Researcher: The target is a bacterial sulfurtransferase of the TusA family: MRKTLDCTGLQCPLPVAKTSMALRRLEPGDELEVVCTDPGSLSDIPTLAEDLGHTVVSATDEGDRQVFVIRVAG

The starting nanobody, numbered sequentially along its chain, is: QVQLVESGGGLVQAGGSLRLSCAASGAGALQVASTWFRQAPGKEREFVAAVLWFNDFKTYLPSVKGRFTISRDNAKNTVYLQMSSLKPEDTAVYYCGGLFQDEEDEDEYEFYWGQGTQVTVSS

Modeller: All structures and outcomes here are computed predictions, untested by experiment.

Researcher: Binder A33 has no steady contact, and F54 rests on target R24. What is the predicted net effect of A33P with F54W?

Modeller: A net loss. W54 spreads over target A17, S20, M21 and R24, but binder E106 loses its salt bridge to target R25. Proline may strain CDR1, or the larger ring may shift the fit.

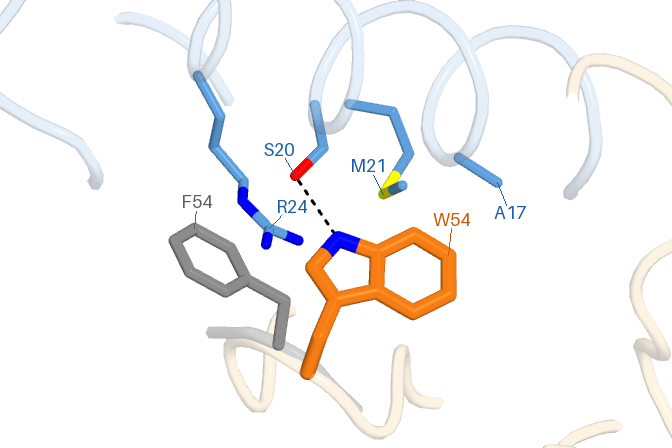
F54W beside target A17, S20, M21 and R24, with the old side chain gray, the new one orange and target residues blue. Here and below, any dashes link polar atoms that lie close in one sampled model; the description keeps to bonds found in a majority of the models.

Researcher: Binder Q101 grazes target M21 and R25, and D107 forms a salt bridge with that arginine. Does Q101F with D107Y strengthen, weaken or preserve binding?

Modeller: Preserves it, by this estimate. F101 settles against target M21, perhaps offsetting the lost bridge. The parent sequence stays.

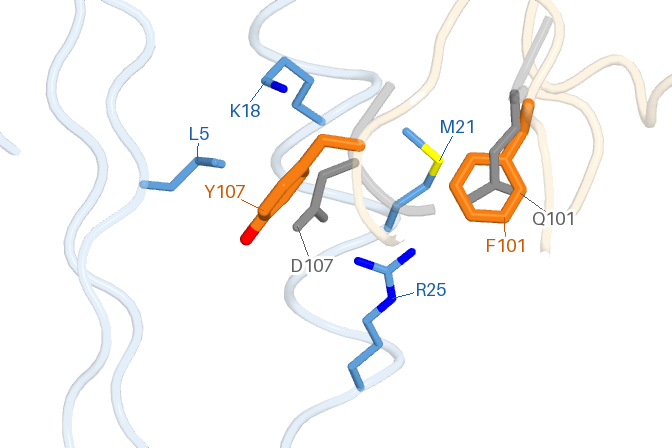
Q101F and D107Y near target K18, M21 and R25.

Researcher: Binder A50 touches target P13, L52 touches V16 and A17, T59 hydrogen-bonds to D44, and F111 has no steady partner. Do A50V, L52F, T59N and F111Y leave binding unchanged?

Modeller: No, predicted binding drops sharply, and no reliable complex emerges. Larger side chains at binder 50 and 52 may crowd the interface.

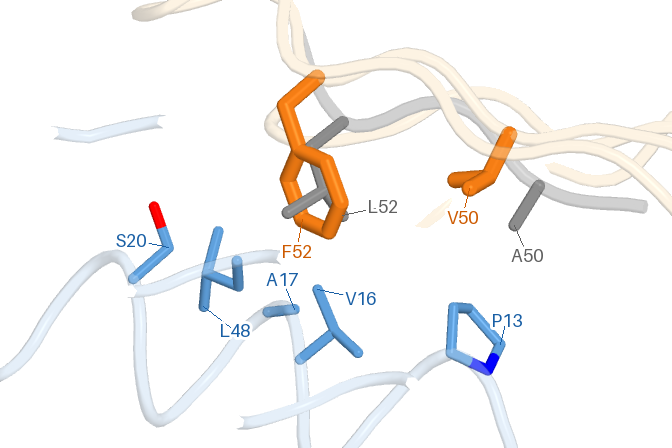
L52F and A50V with target P13, V16 and A17.

Researcher: Binder A33 is unengaged, while L52 meets target V16 and A17. Before I order A33I with L52I, does it hurt?

Modeller: Yes, predicted binding suffers. I33 reaches target A17 and I52 keeps only V16, while CDR3 loses contacts with target L14, K18 and R25. The beta-branched side chains may shift how the binder sits.

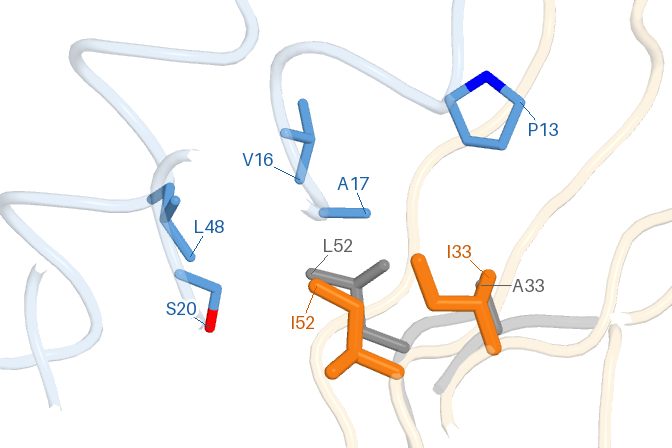
L52I and A33I near target P13, V16 and A17.

Researcher: Binder T35 touches target P13, N55 meets target S20 and L52, D107 pairs with R25, and Y109 lies against K18. With T35G, N55L, D107N and Y109F, do we lose affinity?

Modeller: Yes, predicted affinity falls. F109 adds target M21, but G35 leaves P13, L55 cannot hydrogen-bond to S20, and N107 holds R25 without a charge. Small losses probably accumulate.

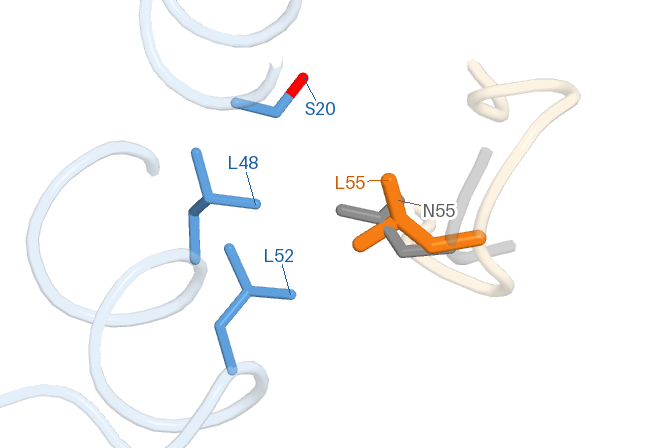
N55L near target S20, L48 and L52.

Researcher: Binder F54 rests on target R24, E106 pairs with R25, and A33 and F111 lack steady partners. Do A33M, F54D, E106P and F111I push affinity up or down?

Modeller: Up, by prediction, and this mutant becomes the parent sequence. M33 reaches target P13 and A17, D54 forms a salt bridge with R24, P106 keeps a backbone hydrogen bond to R25, and I111 grazes L14. Nonpolar filling and charge pairing plausibly both help, though neither is isolated.

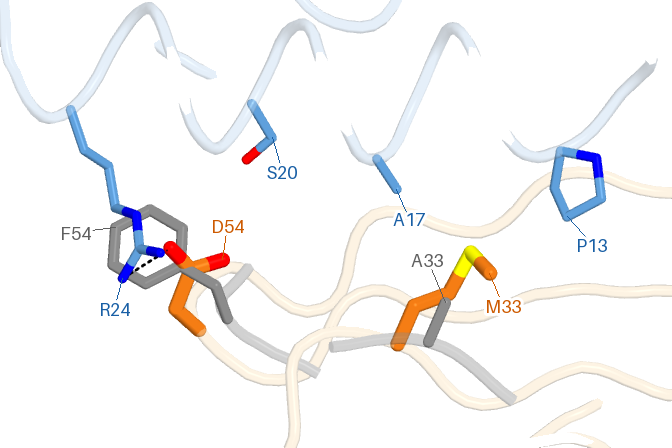
F54D and A33M near target P13, A17 and R24.

Researcher: Binder D54 now pairs with target R24, T59 bonds to D44, L99 skims L14, A17 and M21, and Q101 is unengaged. What is the net effect of D54N, T59P, L99F and Q101P?

Modeller: A large predicted loss. F99 presses on target L14 and A17, but the R24 bridge and D44 hydrogen bond vanish, which probably matters more. The prolines may also distort the backbone.

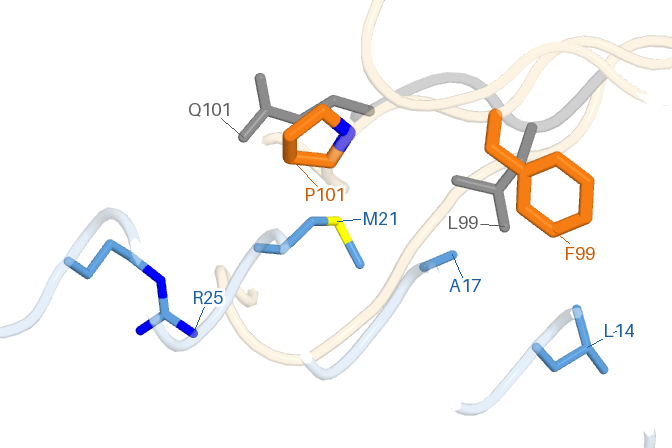
L99F and Q101P near target L14, A17 and M21.

Researcher: Binder M33 covers target P13 and A17, N55 meets target S20 and L52, L99 skims L14, and P106 holds R25. What is your estimate for M33P, N55K, L99F and P106T?

Modeller: Much weaker predicted binding. F99 gains target P13 and L14, but P33 only brushes A17, K55 drops the S20 bond, and T106 releases R25. Losses in all three loops likely combine.

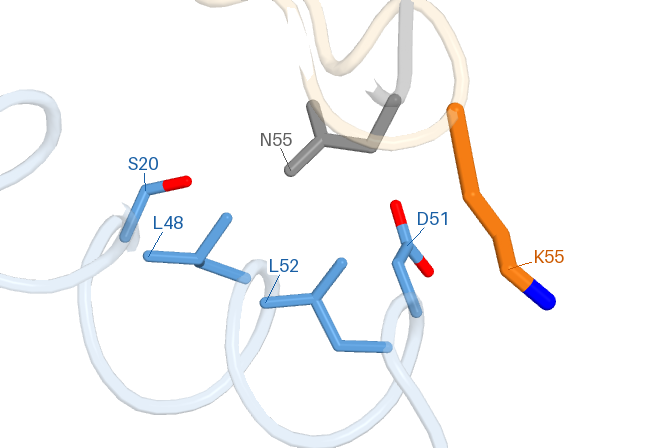
N55K near target S20, D51 and L52.

Researcher: Binder L30 has no steady contact, and Y109 lies on target L14 and K18. Do L30R and Y109I leave binding unchanged?

Modeller: No, predicted binding rises, and both enter the parent sequence. I109 fits against target L14, A17 and M21, a nonpolar patch that may suit an aliphatic side chain. R30 finds no partner, but could act indirectly.

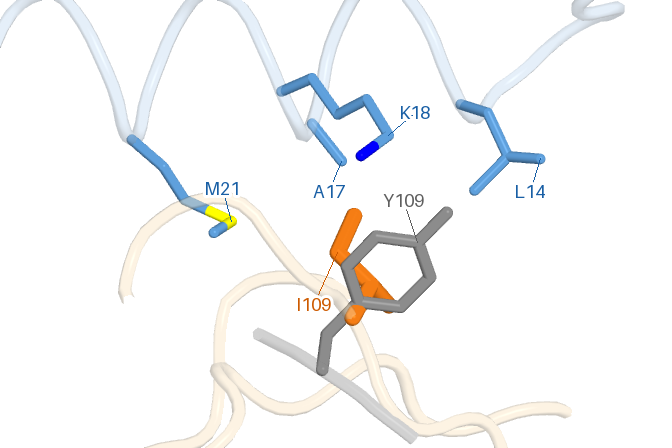
Y109I near target L14, A17, K18 and M21.

Researcher: Binder A50 touches target P13, N55 touches target L52, T59 bonds to D44, and L99 skims P13, L14 and A17. Would A50W, N55M, T59N and L99W hurt?

Modeller: Yes, predicted binding suffers badly. Both tryptophans reach target P13 and M55 adds L48, but N59 loses the D44 bond. The rings may be too bulky for a close fit.

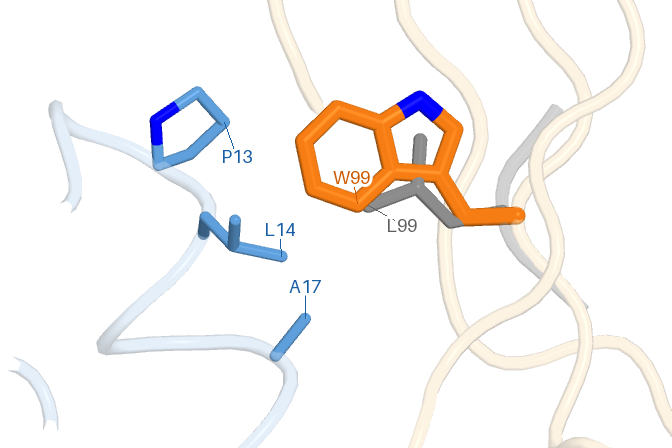
L99W near target P13, L14 and A17.

Researcher: Binder L52 contacts target V16, S20 and L48, Q101 meets M21, and P106 and D107 hold R25. Do L52H, Q101V, P106Y and D107Y cost affinity?

Modeller: Yes, modelled affinity falls. H52 hydrogen-bonds to target S20 but leaves V16 and L48, V101 and Y106 make only glancing contact, and Y107 bonds to R25 without a salt bridge. The new bonds apparently fail to compensate.

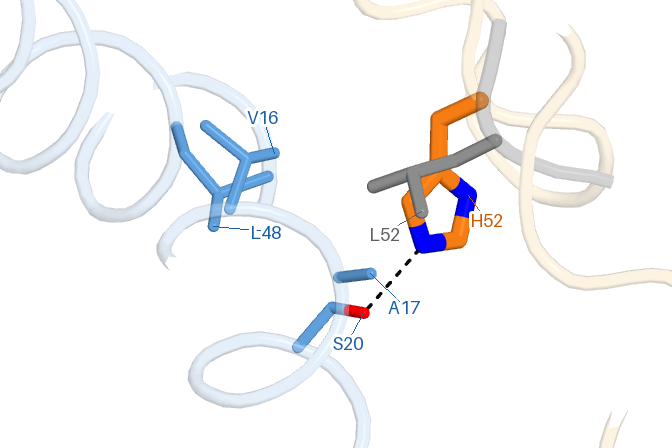
L52H near target V16, S20 and L48.

Researcher: Binder A50 sits on target P13, and T59 bonds to D44. Which way do A50M and T59Y move affinity?

Modeller: Far down, by prediction. Y59 still bonds to target D44, but M50 leaves P13 and binder L52 leaves target V16. Added bulk may wedge the surfaces apart.

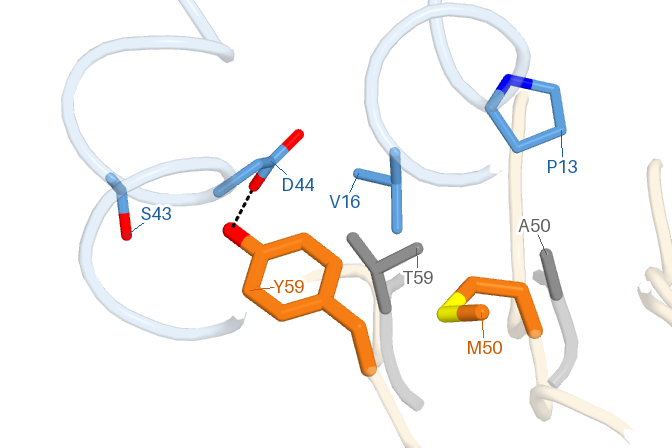
T59Y and A50M near target P13, V16 and D44.

Researcher: Binder V32 and I109 share target A17 and M21, L52 covers V16, S20 and L48, and E108 grazes K18. What is the net effect of V32I, L52V, E108R and I109P?

Modeller: A large computed loss. I32 keeps only target M21, V52 and P109 hardly reach the surface, and R108 has no partner. Eroded nonpolar packing is the likely cause.

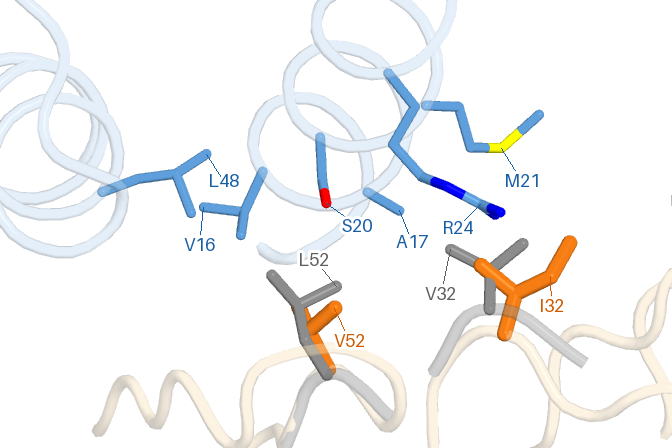
L52V and V32I near target V16, A17, S20 and M21.

Researcher: Binder N55 touches target L52, while binder G28, D102 and E104 lack steady contacts. Do G28T, N55H, D102N and E104Y strengthen, weaken or preserve binding?

Modeller: Strengthen it, by this estimate, and all four join the parent sequence. H55 lies against target D51 and L52 and hydrogen-bonds to the D51 backbone. That may explain the gain, though the others could contribute without touching the target.

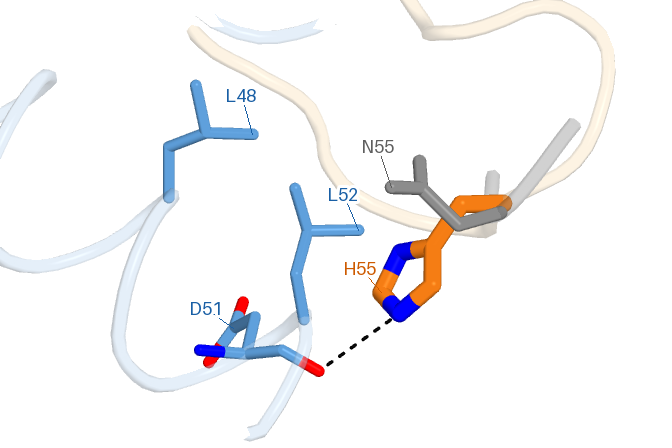
N55H near target L48, D51 and L52.

Researcher: Binder F57 spans target V16, D44, T47, L48 and D51, E108 pairs with K18, T35 grazes P13, and I111 grazes L14. Is binding unchanged by T35Q, F57Q, E108D and I111T?

Modeller: No, predicted binding drops steeply. Q35 meets target P13 and D108 keeps its bridge, but Q57 retains only T47 and L48, and binder T59 loses target D44. The phenyl ring may brace this region.

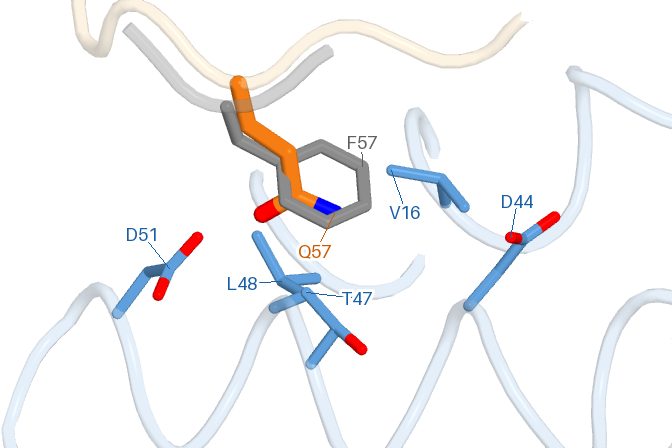
F57Q near target V16, D44, T47, L48 and D51.

Researcher: Binder F57 spans that same patch, D107 holds target K18 and R25, and L99 and I111 skim L14. Before I order F57H, L99P, D107S and I111V, do they hurt?

Modeller: Yes, predicted binding suffers. H57 bonds to target D51 but leaves V16 and D44, binder T59 again lets go, and S107 forfeits the salt bridge. Histidine seems an incomplete substitute, though the effects are mixed together.

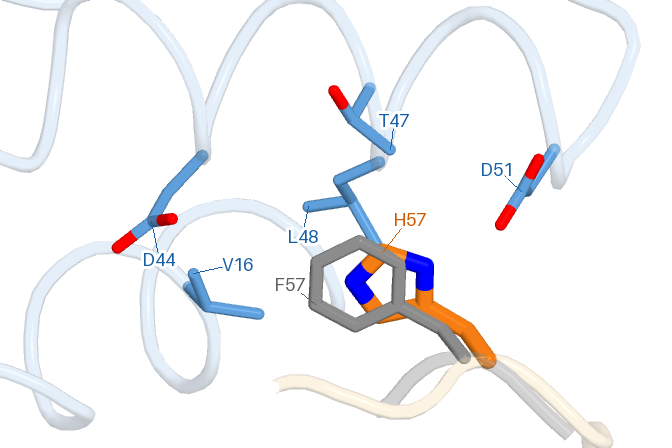
F57H near target V16, D44, T47, L48 and D51.

Researcher: Binder Q101 rests on target M21, and E110 is unengaged. Do we lose affinity with Q101E and E110D?

Modeller: No, predicted affinity is kept, and the parent sequence stays. E101 adds a salt bridge to target R25, perhaps worth little because binder D107 already pairs with it.

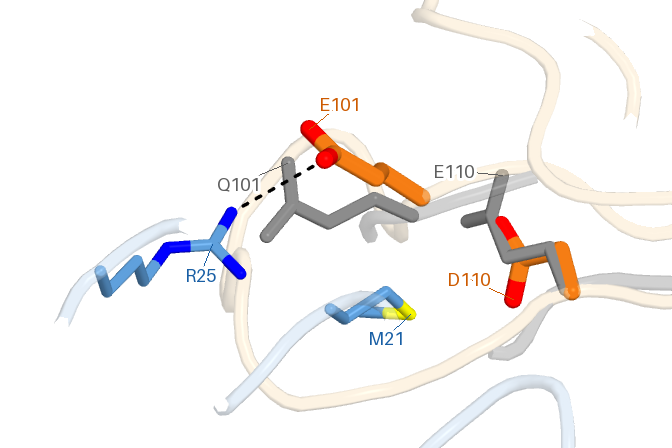
Q101E and E110D with target M21 and R25.

Researcher: Binder D56 has no steady partner, and Q101 still touches target M21. Do D56G and Q101E push affinity up or down?

Modeller: Neither, the prediction suggests, so the parent sequence stands. E101 again bridges to target R25, possibly offset by lost contacts with M21 and K18.

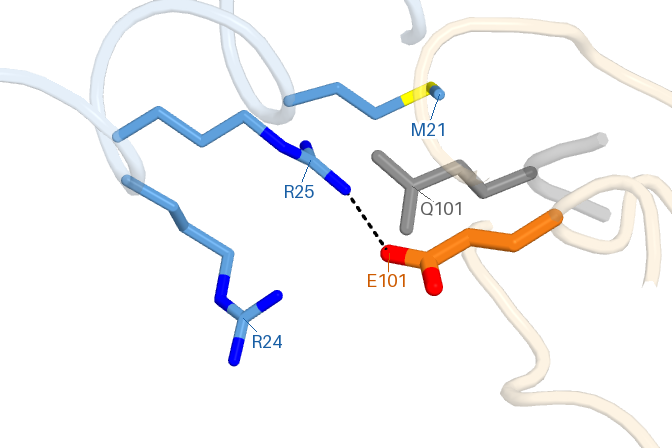
Q101E near target M21, R24 and R25.

Researcher: Binder T35 grazes target P13, L52 meets S20, P106 meets R25, and I109 covers L14, A17, K18 and M21. What is the net effect of T35Q, L52W, P106A and I109W?

Modeller: A large predicted loss, with no trustworthy arrangement from which to read contacts. The tryptophans may simply not fit.

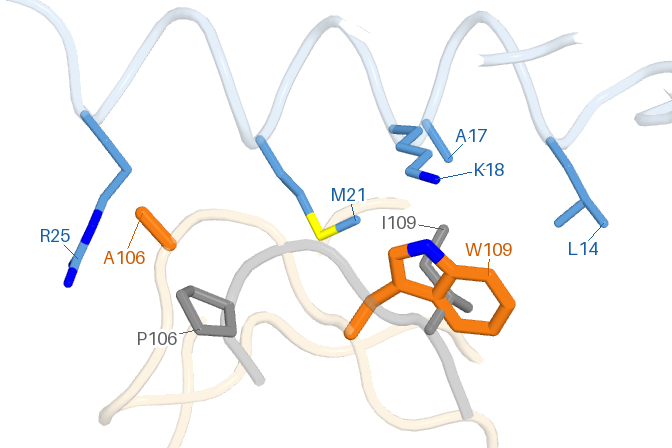
I109W and P106A with target L14, A17, M21 and R25.

Researcher: Which design comes out best?

Modeller: The one carrying G28T, L30R, A33M, F54D, N55H, D102N, E104Y, E106P, Y109I and F111I. Its interface is confidently modelled, and it is predicted to bind far better than the start: QVQLVESGGGLVQAGGSLRLSCAASGATARQVMSTWFRQAPGKEREFVAAVLWDHDFKTYLPSVKGRFTISRDNAKNTVYLQMSSLKPEDTAVYYCGGLFQNEYDPDEIEIYWGQGTQVTVSS

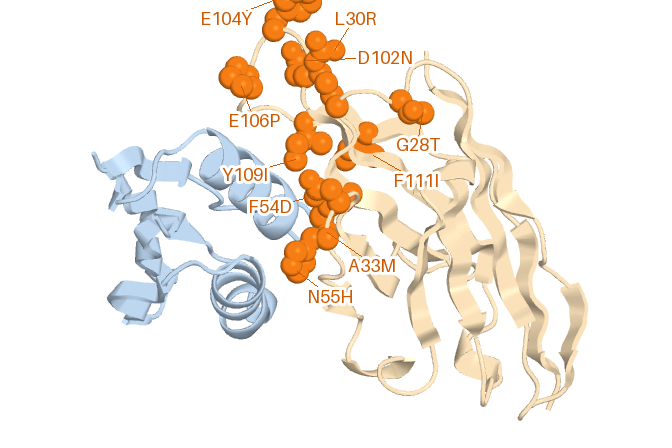
The final complex, with the target pale blue, the binder pale orange and side chains that differ from the start as orange spheres.

Researcher: What does this target want from a binder?

Modeller: The predictions favor moderately sized nonpolar side chains, binder V32, M33 and I109, over target P13, L14, V16, A17 and M21. Framework F37 and F47 and a small A50 close around target P13. In CDR2 they favor leucine at 52, phenylalanine at 57, and hydrogen bonds from H55 and T59 to target D51 and D44. Acidic binder D54, D107 and E108 complement target R24, R25 and K18 respectively, while a second acid aimed at R25 brings no evident gain.

They disfavor enlarging binder 50 or replacing L52, F57, T59 or L99. Every such mutant fares worse, even when it adds contacts, although each carries other mutations, so the blame for any single position remains an inference.